Designing a minibinder against bacterial peptide deformylase

An exposed β-strand edge poses a particular chemical problem. Its backbone groups already hydrogen-bond to water, so a binder has to replace those bonds in register while fitting its side chains to the surrounding surface. On this bacterial peptide deformylase, that surface mixes aromatic and aliphatic residues with charged ones. All structures and binding effects described here were computed, and none was measured.

Target sequence: MAVRPIVLYGDPVLREKAKPVEKIDQAVKNLVADMTATLKNAKGLGLAAPQVGEPVRIFILDLSAVDLTESVRVFINPEIMETSGEVVLEEGCLSFPGIYQKINRPERVKMKATGLDGKSFTVYAGGMLARAMLHEFDHLEGKLFIDYFSPVSRALLKGKLKRLAAAL

Starting binder, 72 residues: QEEKIFLLFFGEELKKMLEEAKRGNLKSDEELRKLLRKYAKKYFPKLTEEEFEKAAKYNVKKLKKILKAQSQ

In the starting model, the binder's strand ran alongside target T122 to Y124, paired through the backbones of binder K4, F6 and L8. Binder I5, L7, F44, L47 and E51 gathered around target Y124, while the binder's third helix reached target D67, T69, E70 and R73. Each step changed the parent sequence, meaning the best binder up to that point, and was judged against it.

The first step, L7→F + Y43→G + S71→K, gave a predicted loss. Binder F7 still lay against target Y124, G43 kept the backbone hydrogen bond to target R108, and position 71 stayed clear of the target. The contacts did not explain the loss, although glycine can destabilize a helix such as the one holding position 43.

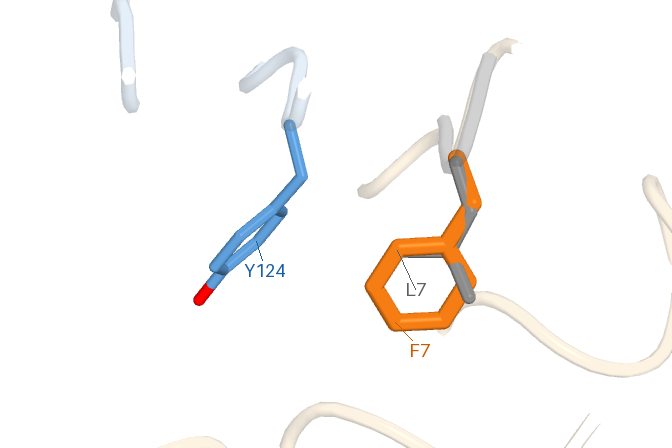
L7→F beside target Y124, with the old side chain in gray, the new one in orange and target residues in blue. Dashes in these pictures mark polar contacts in a single prediction; some don't hold up in repeat predictions, and the text doesn't count them.

L14→A + Y43→R was expected to reduce affinity. In the binder's first helix, position 14 exchanged a glancing contact with target D67 for one with target L68. Binder R43 formed a salt bridge with target E107, but in place of the backbone bond to target R108 it brought a positive charge close to that arginine. Repulsion may have offset the new bridge, and binder L8 and Y58 also lost hold of target R73.

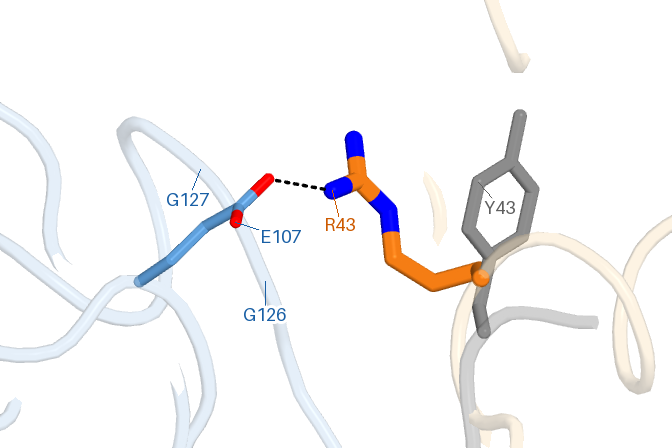
Y43→R with target E107, G126 and G127.

With E3→R + F10→N + F44→N came a large predicted loss, and the binder could no longer be placed reliably. In the parent, E3 had hydrogen-bonded to target T122, F10 had covered target G127 to L129, and F44 had rested against target R108, Y124 and A125. Small polar amides plausibly made poor substitutes on these largely nonpolar patches, though the charge reversal could have contributed too.

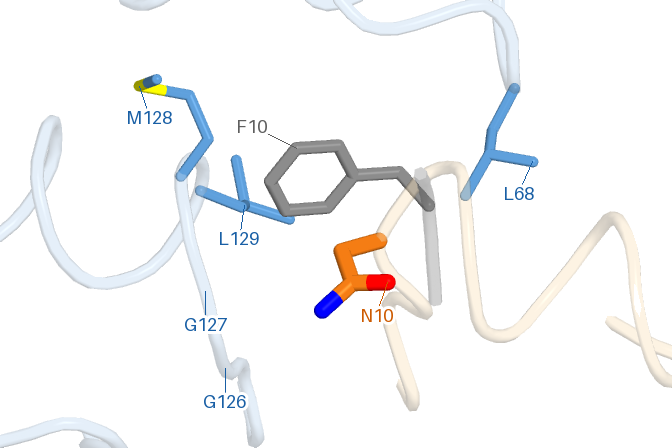
F10→N with target L68 and G126 to L129.

E51→D + K62→A, both in the third helix, produced a predicted loss. The shorter D51 preserved the salt bridge to target K110 and the hydrogen bond to target Y124, whereas A62 gave up the lysine's bridges to target D67 and E70. Removing a positive charge from that acidic loop was the more visible cost, but contacts with target R73 and R108 also disappeared.

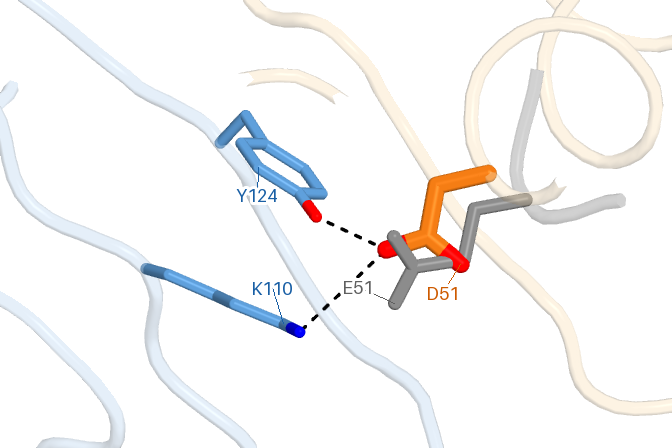
E51→D with target K110 and Y124.

K4→L + E51→M + K62→Y was expected to reduce affinity sharply, and left no dependable model of the complex. Binder K4 had bonded to target T122 through its backbone, which leucine could in principle also do. The other changes removed the charged partners of target K110, D67 and E70, making lost electrostatic pairing a likely cause.

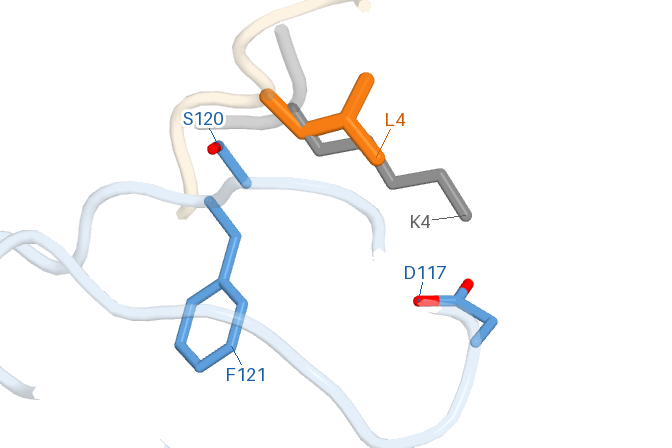
K4→L with target D117, S120 and F121.

A predicted loss followed I5→T + K46→F + K65→S. Binder T5 stayed against target Y124, and loop residue F46 spread over target E82, K110 and Y124, where lysine had only brushed E82. Binder S65 lost the lysine's contact with target T69. The added contacts were evidently insufficient, perhaps because a phenyl ring offers no charge to an acidic neighbor.

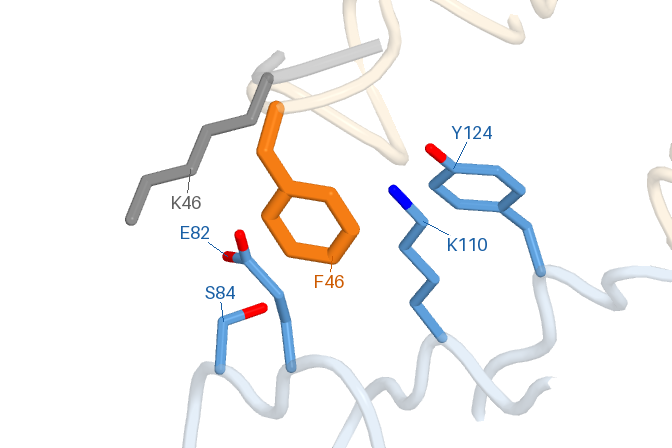
K46→F with target E82, S84, K110 and Y124.

L8→Y + G11→P + Y43→M yielded a predicted gain and became the parent sequence. Binder L8 had touched target R73, V123 and L129. Tyrosine kept the strand pairing, extended the nonpolar contact to target L63 and A125, and hydrogen-bonded to target E70 and R73. A ring with a polar tip seemed suited to this greasy recess with its charged rim. Binder P11 made no lasting contact but may have stiffened the start of its helix, and M43 kept the backbone bond to target R108. Binder F10 also shifted toward target E107 and R108, and no single change could be credited.

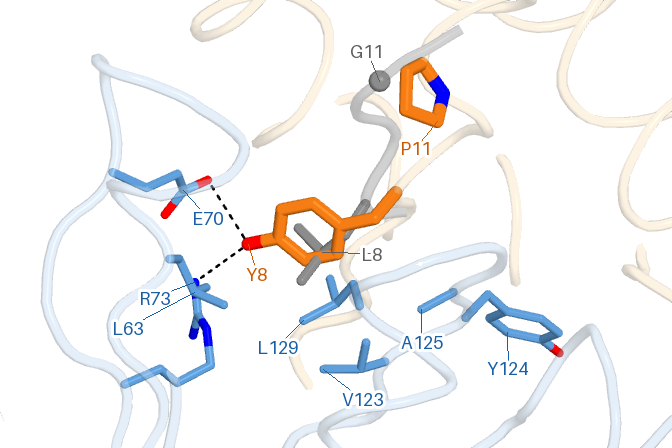
L8→Y + G11→P with target L63, E70, R73, V123 to A125 and L129.

For I5→H + Y8→H + Y58→H, the prediction was a large loss. Binder H5 added a hydrogen bond to target Y124, but H8 lost target L63 and V123 along with the tyrosine's bonds to target E70 and R73. Binder H58 also let go of target E70. Histidine was probably too short and polar to stand in for these tyrosines, even with the backbone pairing at position 8 intact.

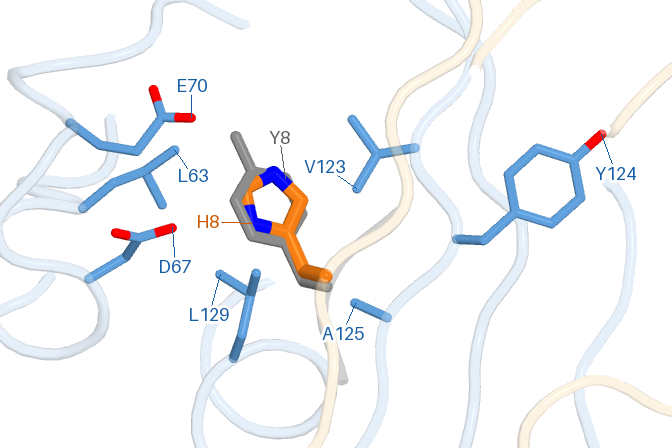
Y8→H with target L63, D67, E70, V123 to A125 and L129.

L7→Y + F10→L was expected to reduce affinity substantially. Binder Y7 remained against target Y124, while L10 retained only target G126 from a patch that had included E107, R108 and G127. Either the smaller patch or a bulky ring in the crowded cluster around target Y124 could have been responsible.

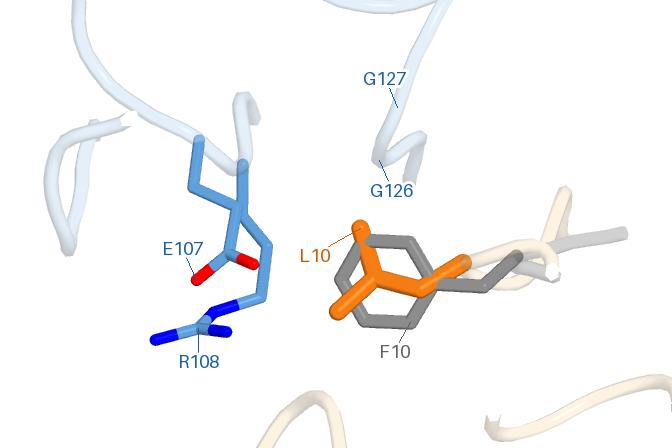
F10→L with target E107, R108, G126 and G127.

F10→P alone brought a predicted gain and was carried forward. Proline kept target G126 and G127 while giving up E107 and R108, so the broad aromatic contact had been dispensable. Binder P11 now met target M128 and I66 regained target T69, although Y8 lost target E70 and M43 lost its backbone bond. Consecutive prolines probably fixed the turn out of the strand in a favorable shape, which leucine could not have enforced. The result also cast more suspicion on L7→Y in the preceding step.

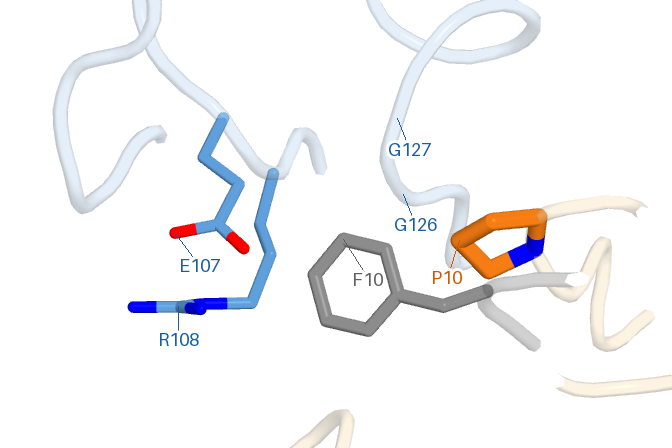
F10→P with target E107, R108, G126 and G127.

K46→R + Y58→M left predicted affinity essentially unchanged, and the parent was retained. Binder R46 turned a marginal contact with target E82 into a salt bridge, while M58 lost the tyrosine's hydrogen bond to target E70. The effects may have cancelled, or both exposed interactions may have been worth little.

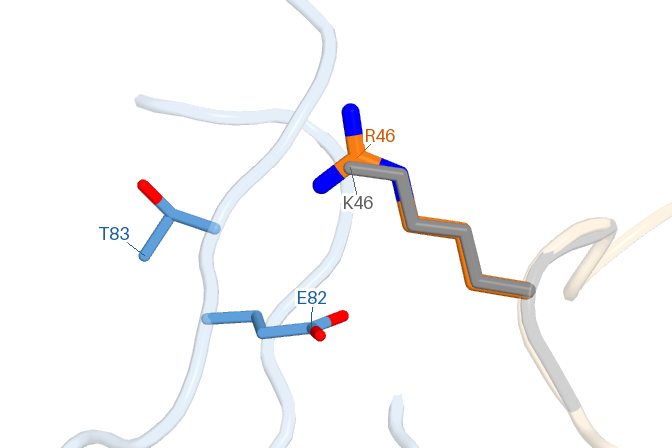
K46→R with target E82 and T83.

E2→T + L7→Y + F44→M led to a large predicted loss, with no trustworthy placement of the binder. Binder E2 had made no persistent contact, whereas L7 and F44 had both leaned on target Y124, with F44 also covering target A125. Every step that put an aromatic ring at position 7 had fared worse, hinting at limited room there, though never in isolation. Replacing the flat F44 ring with a flexible chain may have loosened the same cluster.

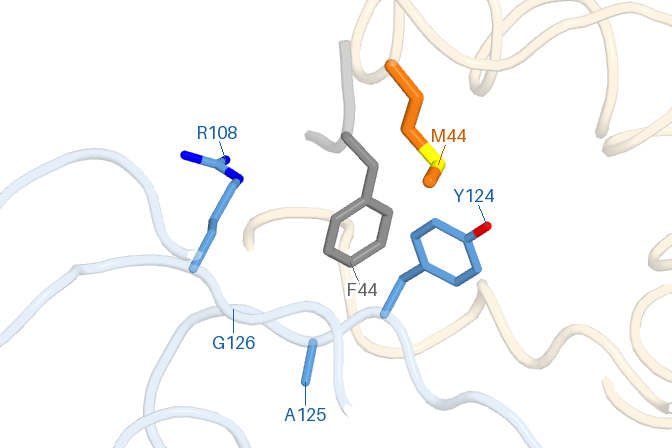
F44→M with target R108 and Y124 to G126.

I5→V made no appreciable difference to predicted binding and was not adopted. Both residues are β-branched and favor strands, and both touched target Y124, so isoleucine's extra carbon appeared to add little.

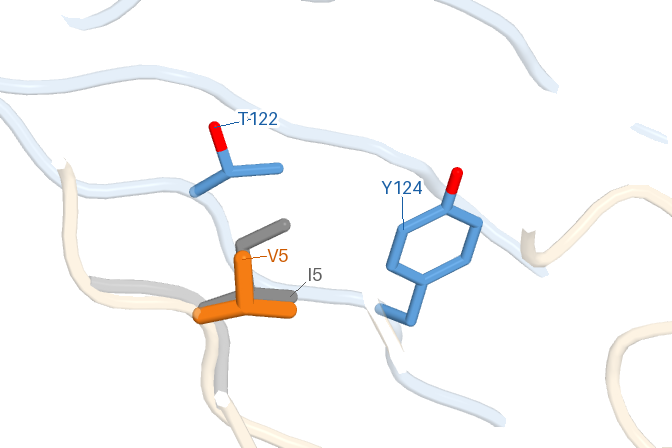
I5→V with target T122 and Y124.

K4→P + F6→Y was expected to enhance affinity and became the new parent sequence. Binder P4 added contact with target F121 and kept the backbone bond to target T122, as proline can through its carbonyl. Binder Y6 touched the same target R73, F121 and V123 as phenylalanine had, while E3 lost its bond to target T122. Proline may have ordered the entry to the strand, and the hydroxyl may have suited a partly exposed site, but their contributions were not separated.

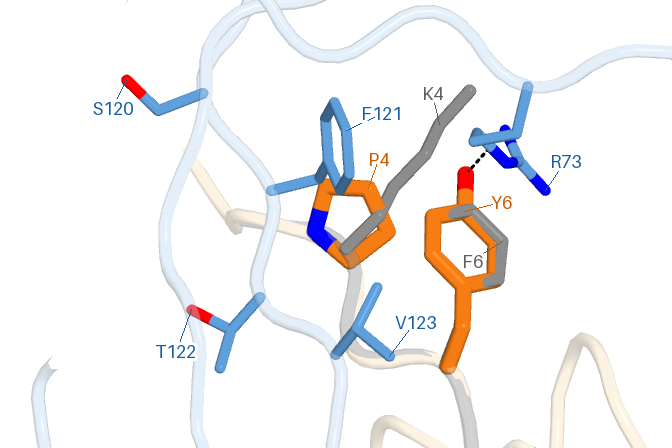
K4→P + F6→Y with target R73 and S120 to V123.

I66→T was about neutral for predicted affinity, so the parent stood. Near the end of the third helix, isoleucine's contacts with target D67 and T69 gave way to a hydrogen bond with T69. This polar edge apparently accepted either kind of interaction.

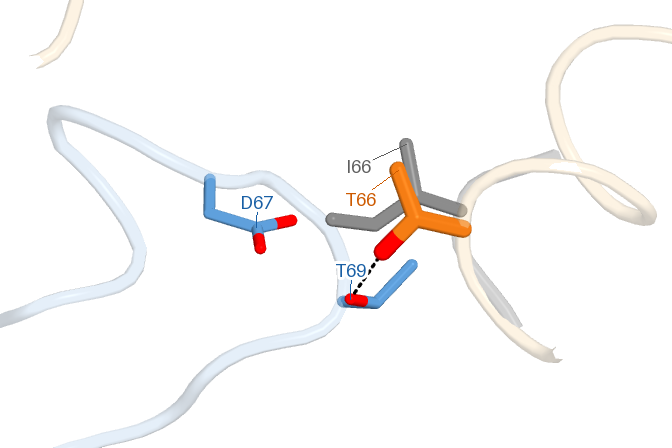
I66→T with target D67 and T69.

Predicted affinity held about level with Y8→W, and tyrosine was kept. The indole preserved backbone bonds to target Y124 and G126 and contacts with target L63, V123, A125 and M133. It reached target F75 and lay against target R73, but lost target L129 and the hydrogen bond to R73. The extra surface seemed roughly to repay those losses.

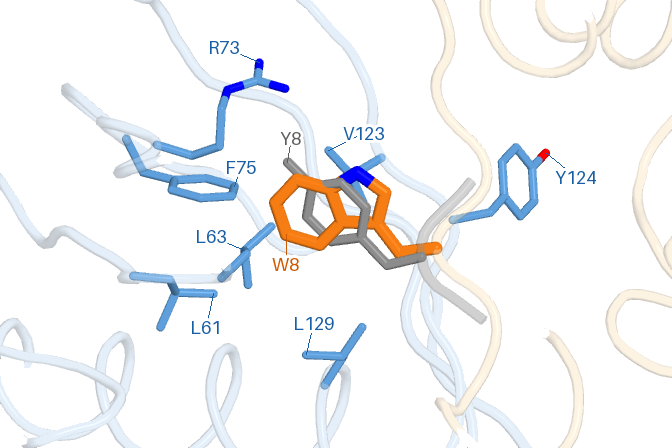
Y8→W with target L61, L63, R73, F75, V123, Y124 and L129.

The best design carried K4→P + F6→Y + L8→Y + F10→P + G11→P + Y43→M. It showed a large predicted gain over the start, with a confidently modelled interface.

Final binder: QEEPIYLYFPPEELKKMLEEAKRGNLKSDEELRKLLRKYAKKMFPKLTEEEFEKAAKYNVKKLKKILKAQSQ

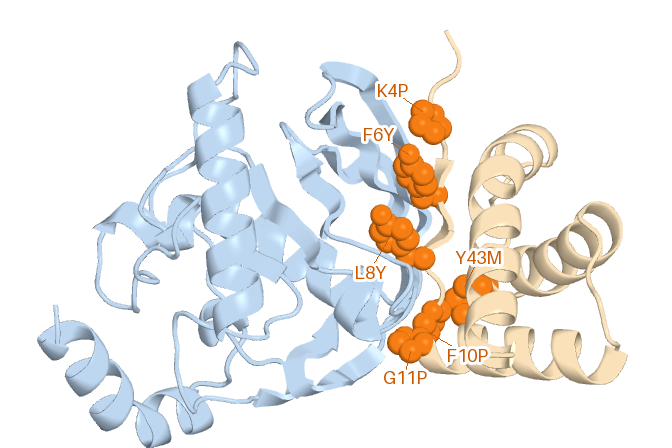
The whole final complex, with the target in pale blue, the binder in pale orange and side chains that differ from the start as orange spheres.

Overall, the predictions favored a binder strand paired with target T122, Y124 and G126 through positions 4, 6 and 8, with prolines flanking it at 4, 10 and 11. Only the proline at 10 was tested alone. Position 8 suited a large aromatic, tyrosine or tryptophan, in the recess lined by target L63, V123 and A125, and position 6 an aromatic over target F121. Around target Y124, the better designs kept isoleucine or valine at 5, leucine at 7 and 47, and phenylalanine at 44.

At the rim, the predictions favored complementary charge: an acid at binder position 51 facing target K110, and bases at 46 and 62 facing target E82 and E70. Position 66 tolerated either isoleucine or threonine. The changes to avoid, inferred from steps that combined several, were aromatic rings at 7, histidine at 8, losing the ring at 44, an arginine at 43 beside target R108, and stripping the rim of its charges.